Interviewer: The target is acyl carrier protein: MNTLTLAELIAQLQQAFAGFLGMDPAEVNPNASIKELGMDSLTAVELAIDIEDRLGVSLFLTDFTGRETIAGLAASFLEERVA

The starting antibody Fv, numbered sequentially along each chain, is: VH: EVQLVQSGAEVKKPGASVKVSCKASGYIFTDFQMYWVRQAPGQGLEWIGEINPYYGKTNFNEKFKSRATLTVDTSTSTAYLELSSLRSEDTAVYYCARGGFLKYWGQGTLVTVSS VL: DIQMTQSPSSLSASVGDRVTITCKASQNIGSELAWFQQKPGKAPKGLIRSASKLQSGVPSRFSGSGSGTDFTLTISSLQPEDFATYYCQQLFSDPLTFGQGTKVEIK

Modelled complex:
Amino acid sequence: MNTLTLAELIAQLQQAFAGFLGMDPAEVNPNASIKELGMDSLTAVELAIDIEDRLGVSLFLTDFTGRETIAGLAASFLEERVA
Amino acid sequence: EVQLVQSGAEVKKPGASVKVSCKASGYIFTDFQMYWVRQAPGQGLEWIGEINPYYGKTNFNEKFKSRATLTVDTSTSTAYLELSSLRSEDTAVYYCARGGFLKYWGQGTLVTVSS
Amino acid sequence: DIQMTQSPSSLSASVGDRVTITCKASQNIGSELAWFQQKPGKAPKGLIRSASKLQSGVPSRFSGSGSGTDFTLTISSLQPEDFATYYCQQLFSDPLTFGQGTKVEIK
Repeated sequence: MNTLTLAELIAQLQQAFAGFLGMDPAEVNPNASIKELGMDSLTAVELAIDIEDRLGVSLFLTDFTGRETIAGLAASFLEERVA
Repeated sequence: EVQLVQSGAEVKKPGASVKVSCKASGYIFTDFQMYWVRQAPGQGLEWIGEINPYYGKTNFNEKFKSRATLTVDTSTSTAYLELSSLRSEDTAVYYCARGGFLKYWGQGTLVTVSS
Repeated sequence: DIQMTQSPSSLSASVGDRVTITCKASQNIGSELAWFQQKPGKAPKGLIRSASKLQSGVPSRFSGSGSGTDFTLTISSLQPEDFATYYCQQLFSDPLTFGQGTKVEIK
């Protein structure tokens, strides 16, 4: 089982968001909010389901409010895994 | 552990300004927006605004936009709320809260505005 | 602005009772709703996020349900430490707004 670092999880989230946003993954700003990236809440939920399926992660990505950043989502996920 | 520690209580006269600090620890400060919320005595909660500490970008409740300033100092992991042109109805406990899941709140800062 | 209306404004209940608090939004907010508990002299504490997701460390007697405009916080068996004021908050659009609060009193 591979343990993801914060940086690796951020990069994987950037990759996933880039697919839905039609962007180069490196240009997906991990510190902008989901709403600032142009992602509506329905699309964000669909993306969260896709990420959970691909990464085998079940908890926090299905409850986007759109105010989160990729960096904050990654950090929150790692905080909850430690608990 | 995640902690948000706010500055102490303030007493101000009408027309003055107040600056409340919120020092964060236990997480990467720039990863989460910081929210500011107030609660007048015996009343409910009111959102003032938020700041993205990475960019300094702010969003405000329109009610406060002309009088409120949100800033951060990333070198000290500290967020600031400044509220100017104080009135007696600004008497409240002012809270910072970390964005994301809104799980972590500061202890509150009582600001009393009296003539 | 999205108005959040809680019912009831206050209630009295005995230890062991099932308590239900409702929150109505003035427009569809999907599931972008949080519940908070606040005890006198203390900061609010997050209970529920995304309408139904329990925050870590929150006892399982707390649950949330609903979507769209109608939301419910339930305490399945009220405990003495649950005496507090409860708030809902929408996170769908700016300005973020809170319900007016529901005070839960013992007896």

Designer: Every structure and every effect on binding discussed here is a computed prediction, not a measurement.

Interviewer: What does H:D31F+L:E32N do, with H: marking the binder's heavy chain, L: its light chain, and target residues left unprefixed?

Designer: It leaves predicted binding about the same. Two acidic side chains go, from CDR-H1 and CDR-L1, but neither this variant nor the starting design settles into a reliable pose, so there are no contacts to compare. The start remains the baseline.

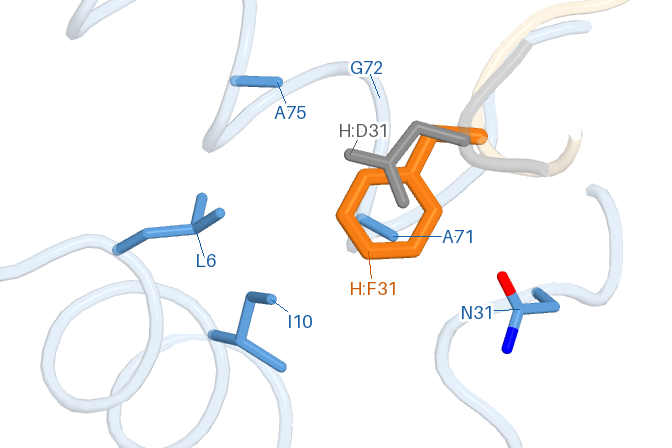
H:D31F near target L6, I10 and A71, with the old side chain gray, the new one orange and target residues blue. Each close-up shows one of several predicted models, with close polar atoms joined by dashes; a bond that most other predictions lack is treated as absent in the text.

Interviewer: And H:F32W+H:Y54R?

Designer: The predicted effect is negative. A CDR-H1 ring grows and a CDR-H2 ring gives way to a positive charge, but the binder's placement is still too uncertain to say why that hurts.

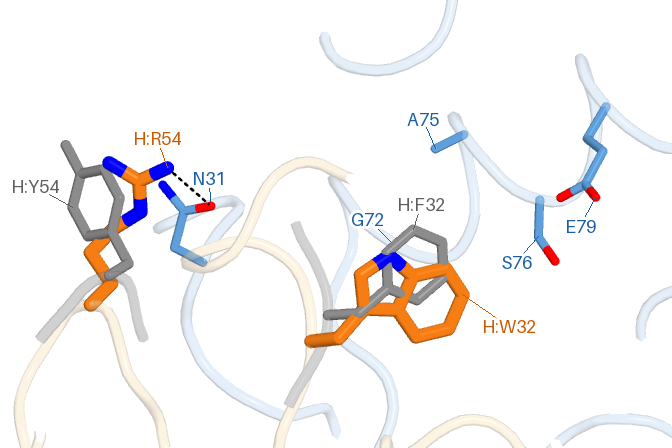
H:F32W+H:Y54R with target N31, G72, A75, S76 and E79.

Interviewer: What about leucine at both positions, H:F32L+H:Y54L?

Designer: That variant is inferior by the score. Both side chains are now hydrophobic without being aromatic. Losing flat ring surfaces might matter, though no dependable contacts support that reading.

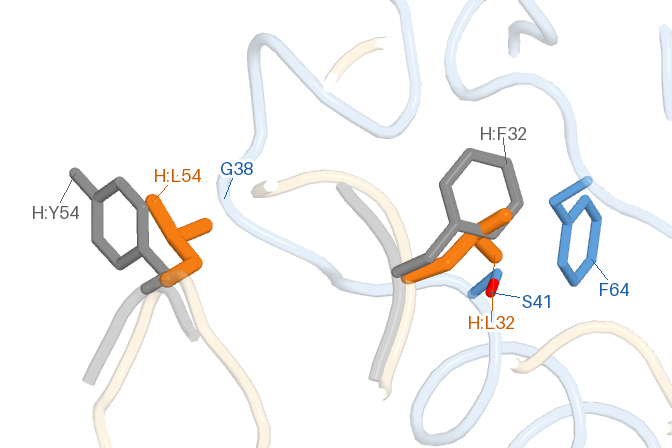
H:F32L+H:Y54L with target G38, S41 and F64, the old binder laid onto the new pose.

Interviewer: How does H:D31Y+L:E32S fare?

Designer: It is predicted to bind more tightly and becomes the baseline. A defined pose appears, with H:Y31 resting against L6, I10 and A71. It also hydrogen-bonds to T69 through backbone and makes a main-chain pairing with G72. That nonpolar patch plausibly suits a ring better than an aspartate. L:S32 has no lasting contact, yet removing a glutamate may help against an acidic target, so the credit cannot be divided.

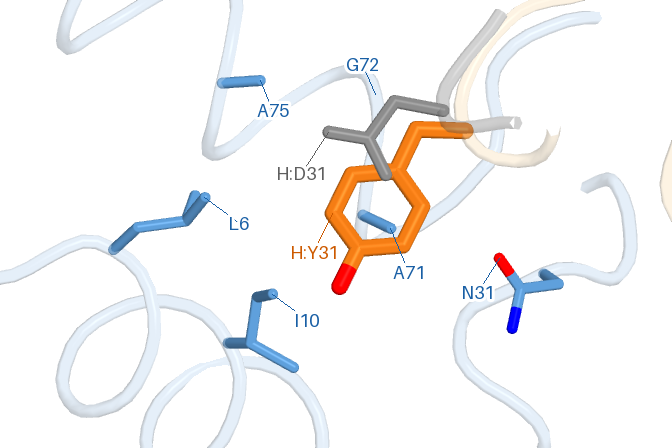
H:D31Y with target L6, I10, N31, A71, G72 and A75.

Interviewer: From that baseline, what happens with H:F32L+H:G100A?

Designer: The pair is computed to be unfavorable, and the pose becomes uncertain. H:F32 lies over G72 and A75, small helix residues that leave room for a broad ring, while H:G100 in CDR-H3 grazes S76. Leucine may cover the helix less well, or the added methyl may crowd the loop.

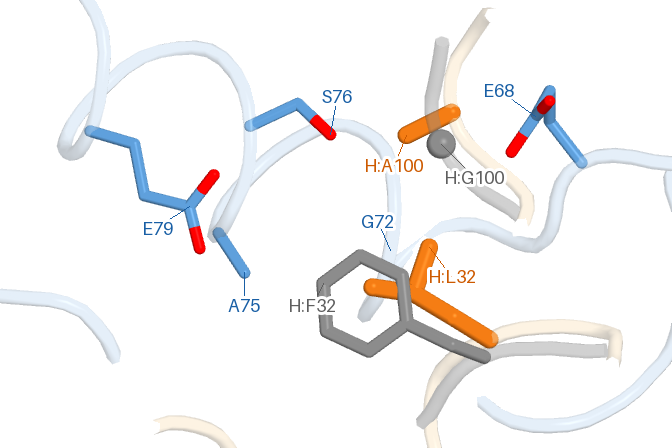
H:F32L+H:G100A with target E68, G72, A75, S76 and E79.

Interviewer: What of H:Y54K+H:Y55F in CDR-H2?

Designer: Predicted binding is far weaker. In the baseline these tyrosines lean on N31 and A32 in a target loop, and the variant has no reliable placement. One substitution swaps a ring for a flexible, charged chain and the other removes a hydroxyl. Either could undermine the fit.

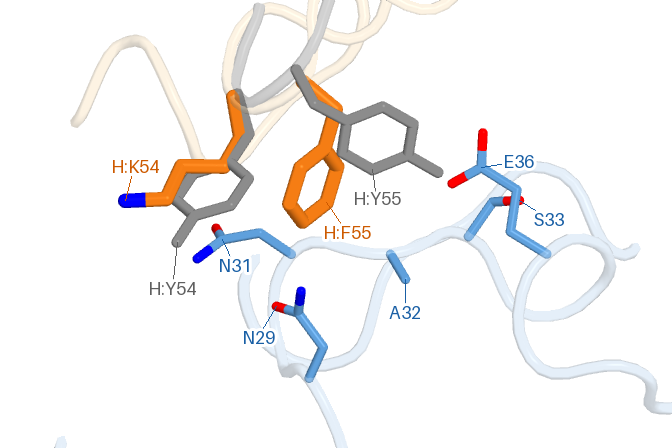
H:Y54K+H:Y55F with target N29, N31, A32, S33 and E36.

Interviewer: Suppose two arginines are replaced, in H:R98M+L:R49W?

Designer: The predicted effect is strongly negative. H:R98 in CDR-H3 forms a salt bridge with E79, and the framework residue L:R49 forms one with D63. Methionine and tryptophan cannot offer that charge pairing, and the defined pose is lost. Positive charge facing these acids probably helps, though the two losses cannot be weighed separately.

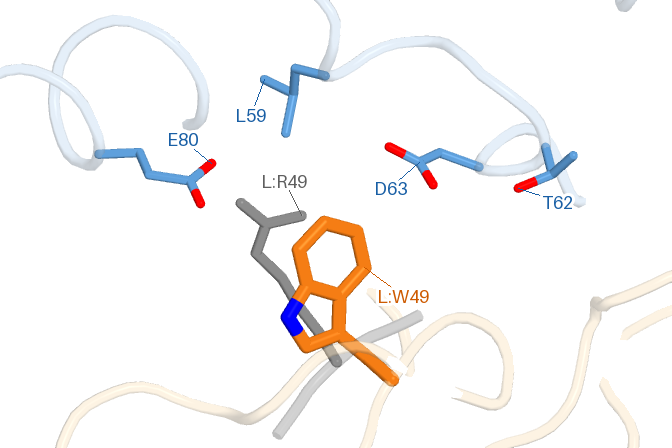
L:R49W with target L59, T62, D63 and E80.

Interviewer: Does H:T30I+H:Y104W change anything?

Designer: It is level with the baseline by the score. H:I30 only brushes N31, as the threonine does, and H:W104 stays at the fringe of E79, like the tyrosine. The extra hydrophobic bulk seems to find nothing to bury, and neither substitution is kept.

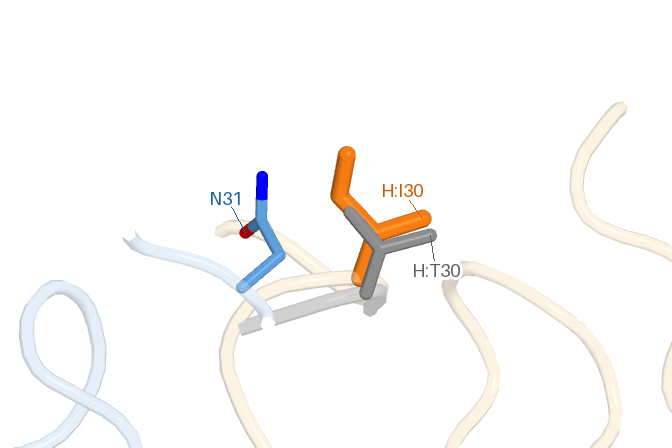
H:T30I beside target N31.

Interviewer: And H:Y31V+L:R49N?

Designer: The computed effect is neutral, so the baseline stands. Valine keeps the contact with A71 but gives up L6, I10 and the backbone hydrogen bonds. L:N49 just reaches D63, with no salt bridge. The contacts do not explain why these losses cost so little, but they suggest that neither the tyrosine nor this arginine is indispensable.

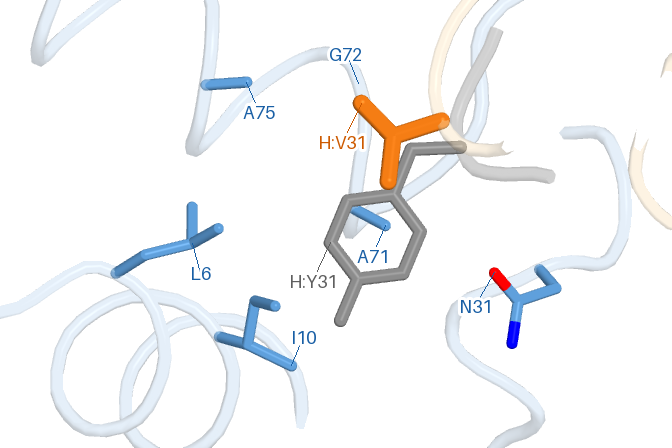
H:Y31V with target L6, I10, N31, A71, G72 and A75.

Interviewer: What follows from H:Y31G+H:N52D?

Designer: This variant is predicted to bind much more weakly, and its pose is unresolved. Glycine leaves no side chain to meet A71, which even valine does. H:N52 in CDR-H2 hydrogen-bonds to the backbone of N31, whereas aspartate cannot act as a side-chain donor and brings negative charge near E36. Both are plausible causes.

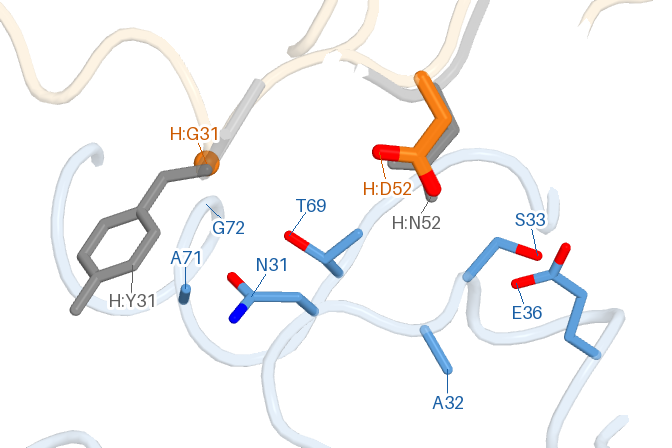
H:Y31G+H:N52D with target N31, A32, S33, E36, T69, A71 and G72.

Interviewer: How about H:Q33R+H:Y55V?

Designer: It is far inferior by the score, with no trustworthy pose. H:Q33 in CDR-H1 hydrogen-bonds to the backbone of R67, so an arginine there may be repelled by the target's own positive charge. Valine, meanwhile, removes the ring that covers A32.

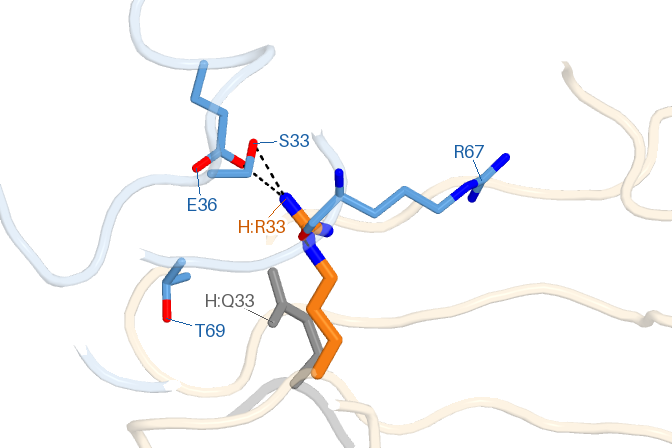
H:Q33R with target S33, E36, R67 and T69.

Interviewer: What does H:F101L+L:L91A do in the two CDR3 loops?

Designer: Predicted binding hardly moves. H:F101 skims D63 and S76, while the leucine settles against F60. L:L91 lightly touches T65, and the alanine is similarly marginal near D63, F64 and T65. Elsewhere, H:Y35 meets R67 and the H:G100 backbone bonds to E68. The contacts rearrange without a net gain, and the baseline is retained.

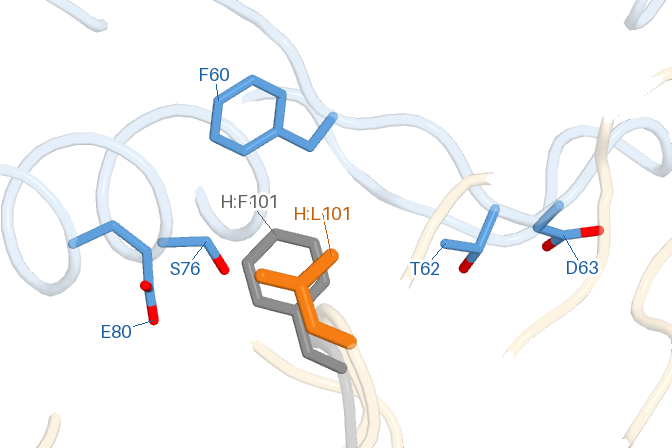
H:F101L with target F60, T62, D63, S76 and E80.

Interviewer: And H:Y31F+H:Y55N?

Designer: These substitutions are computed to be unfavorable, and the placement turns uncertain. Phenylalanine keeps the ring that faces L6, I10 and A71, while asparagine removes the one on A32. Since a variant with H:V31 holds level, I suspect the loss of H:Y55 more, though that is an inference.

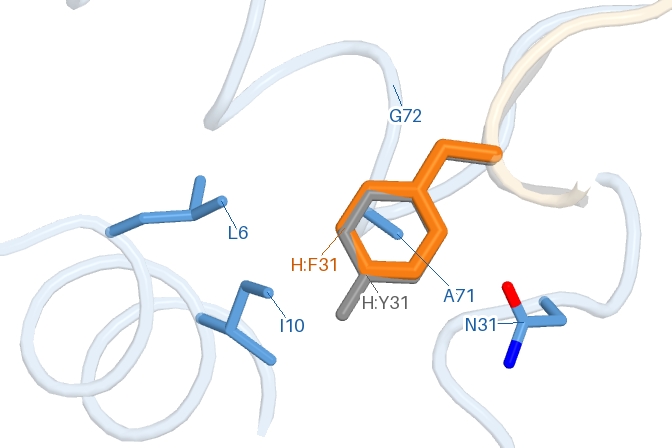
H:Y31F with target L6, I10, N31, A71 and G72.

Interviewer: Where does H:K57N+L:S31W come out?

Designer: Its predicted effect is positive, and it takes over as the baseline. In CDR-H2, the salt bridge from H:K57 to E36 becomes a hydrogen bond from asparagine. In CDR-L1, a serine with no stable contact becomes a tryptophan lying against T62, and L:S50 gains a hydrogen bond to T62 as well. The added light-chain contact may drive the gain, but neither substitution appears alone.

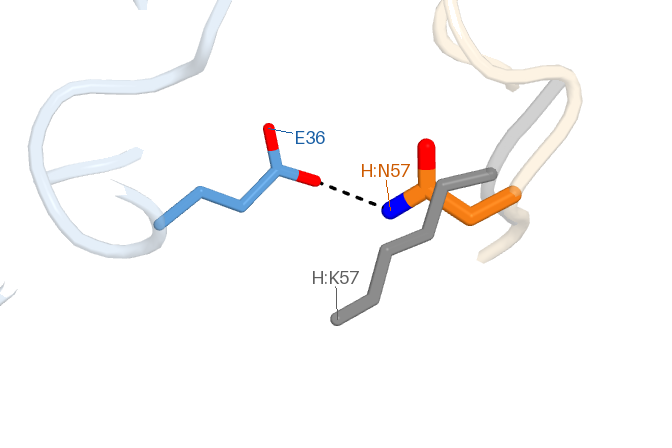
H:K57N beside target E36.

Interviewer: What happens with H:G100S+L:S50Q?

Designer: The variant is predicted to bind more weakly. L:S50 in CDR-L2 hydrogen-bonds to both T62 and D63. The longer glutamine bonds to the L61 backbone instead and rests on T62. H:S100 adds only glancing contacts with E68 and G72 to the one with S76. A short polar group may fit T62 and D63 better, or CDR-H3 may prefer its glycine.

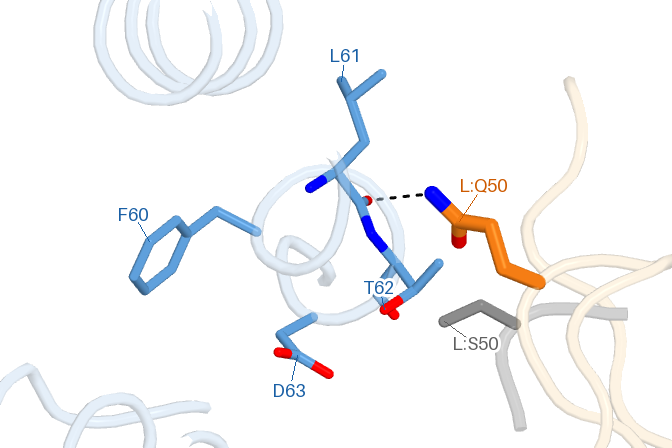
L:S50Q with target F60, L61, T62 and D63.

Interviewer: What about H:Q33Y on its own?

Designer: It is far superior by the score and becomes the baseline. Glutamine's hydrogen bond to the R67 backbone is replaced by bonds to S33 and E36, while the ring fits against S33, R67 and T69. Nearby, H:T30 gains a hydrogen bond to N31, H:E50 presses against R67, and H:Y35 trades its hydrogen bond with R67 for packing. Here the gain belongs to one substitution, probably because tyrosine both fills the space between two target loops and offers a hydroxyl to polar partners.

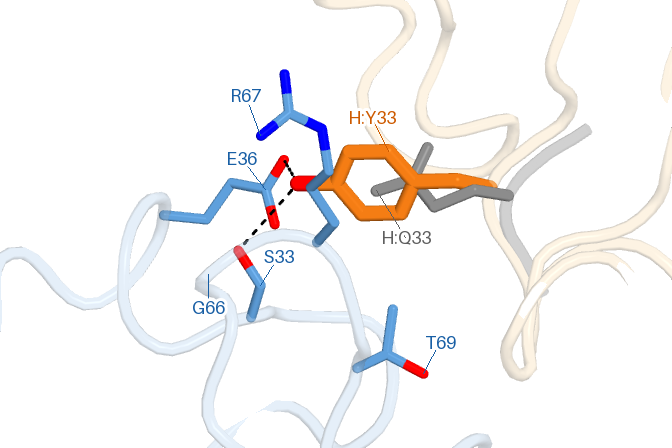
H:Q33Y with target S33, E36, G66, R67 and T69.

Interviewer: And H:F32W+H:F101W?

Designer: Tighter binding is predicted, so both are carried forward. H:W32 covers G72 and A75 as the phenylalanine does. In the baseline, H:F101 lies against D63, E68 and S76, with a backbone bond to E68. The tryptophan sits on D63 and T65 and hydrogen-bonds to the D63 backbone, plausibly through its indole NH.

L:S50 gains a bond to the T62 backbone, and L:K53 bonds to the L59 backbone and meets D63. These gains apparently outweigh H:Y31 losing I10 and its G72 pairing, and H:Y33 losing R67. H:F32W also occurs in an unfavorable variant, with H:Y54R on the starting design, so its own contribution is unclear.

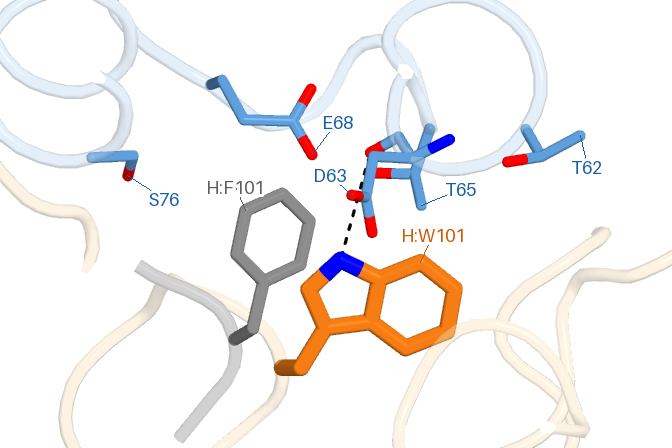
H:F101W with target T62, D63, T65, E68 and S76.

Interviewer: Which design is best overall?

Designer: This last one, which carries H:D31Y+H:F32W+H:Q33Y+H:K57N+H:F101W+L:S31W+L:E32S. It has a confidently modelled interface and is predicted to bind far more tightly than the start. Its sequence is: VH: EVQLVQSGAEVKKPGASVKVSCKASGYIFTYWYMYWVRQAPGQGLEWIGEINPYYGNTNFNEKFKSRATLTVDTSTSTAYLELSSLRSEDTAVYYCARGGWLKYWGQGTLVTVSS VL: DIQMTQSPSSLSASVGDRVTITCKASQNIGWSLAWFQQKPGKAPKGLIRSASKLQSGVPSRFSGSGSGTDFTLTISSLQPEDFATYYCQQLFSDPLTFGQGTKVEIK

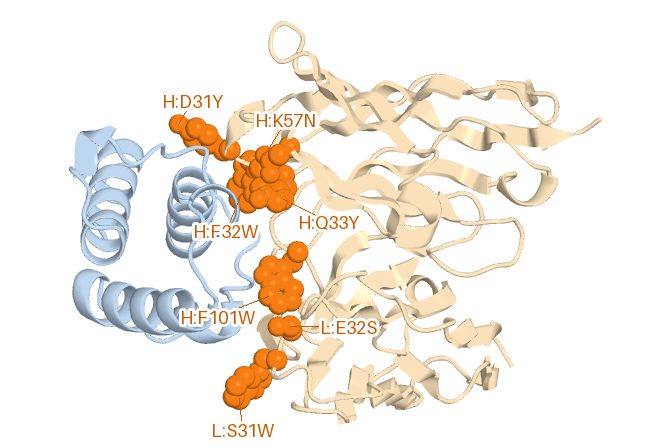
The whole final complex, with the target pale blue, the binder pale orange and side chains that differ from the start as orange spheres.

Interviewer: So what does this target want from a binder?

Designer: The predictions favor aromatic side chains that can also form hydrogen bonds, supported by short polar residues. The clearest case is H:Y33, reaching S33, E36 and T69. Beside it, a large ring at H:32 covers G72 and A75, and a side chain with nonpolar surface at H:31 meets A71. H:N52, H:Y54, H:Y55 and H:N57 hold the stretch from N29 to E36.

Around T62 and D63, the favored design has tryptophans at H:101 and L:31 and a small hydroxyl at L:50. Its charges are placed to match the target: L:R49 and L:K53 pair with D63, L:R49 also with E80, and H:E50 and L:D94 with R67.

The changes to avoid come from paired substitutions, so each is less certain. The predictions disfavor replacing the CDR-H2 tyrosines, putting leucine at H:32, enlarging H:G100 or L:S50, and removing H:R98 and L:R49 together. They also disfavor variants with glycine at H:31, aspartate at H:52 near E36, or arginine at H:33 near R67.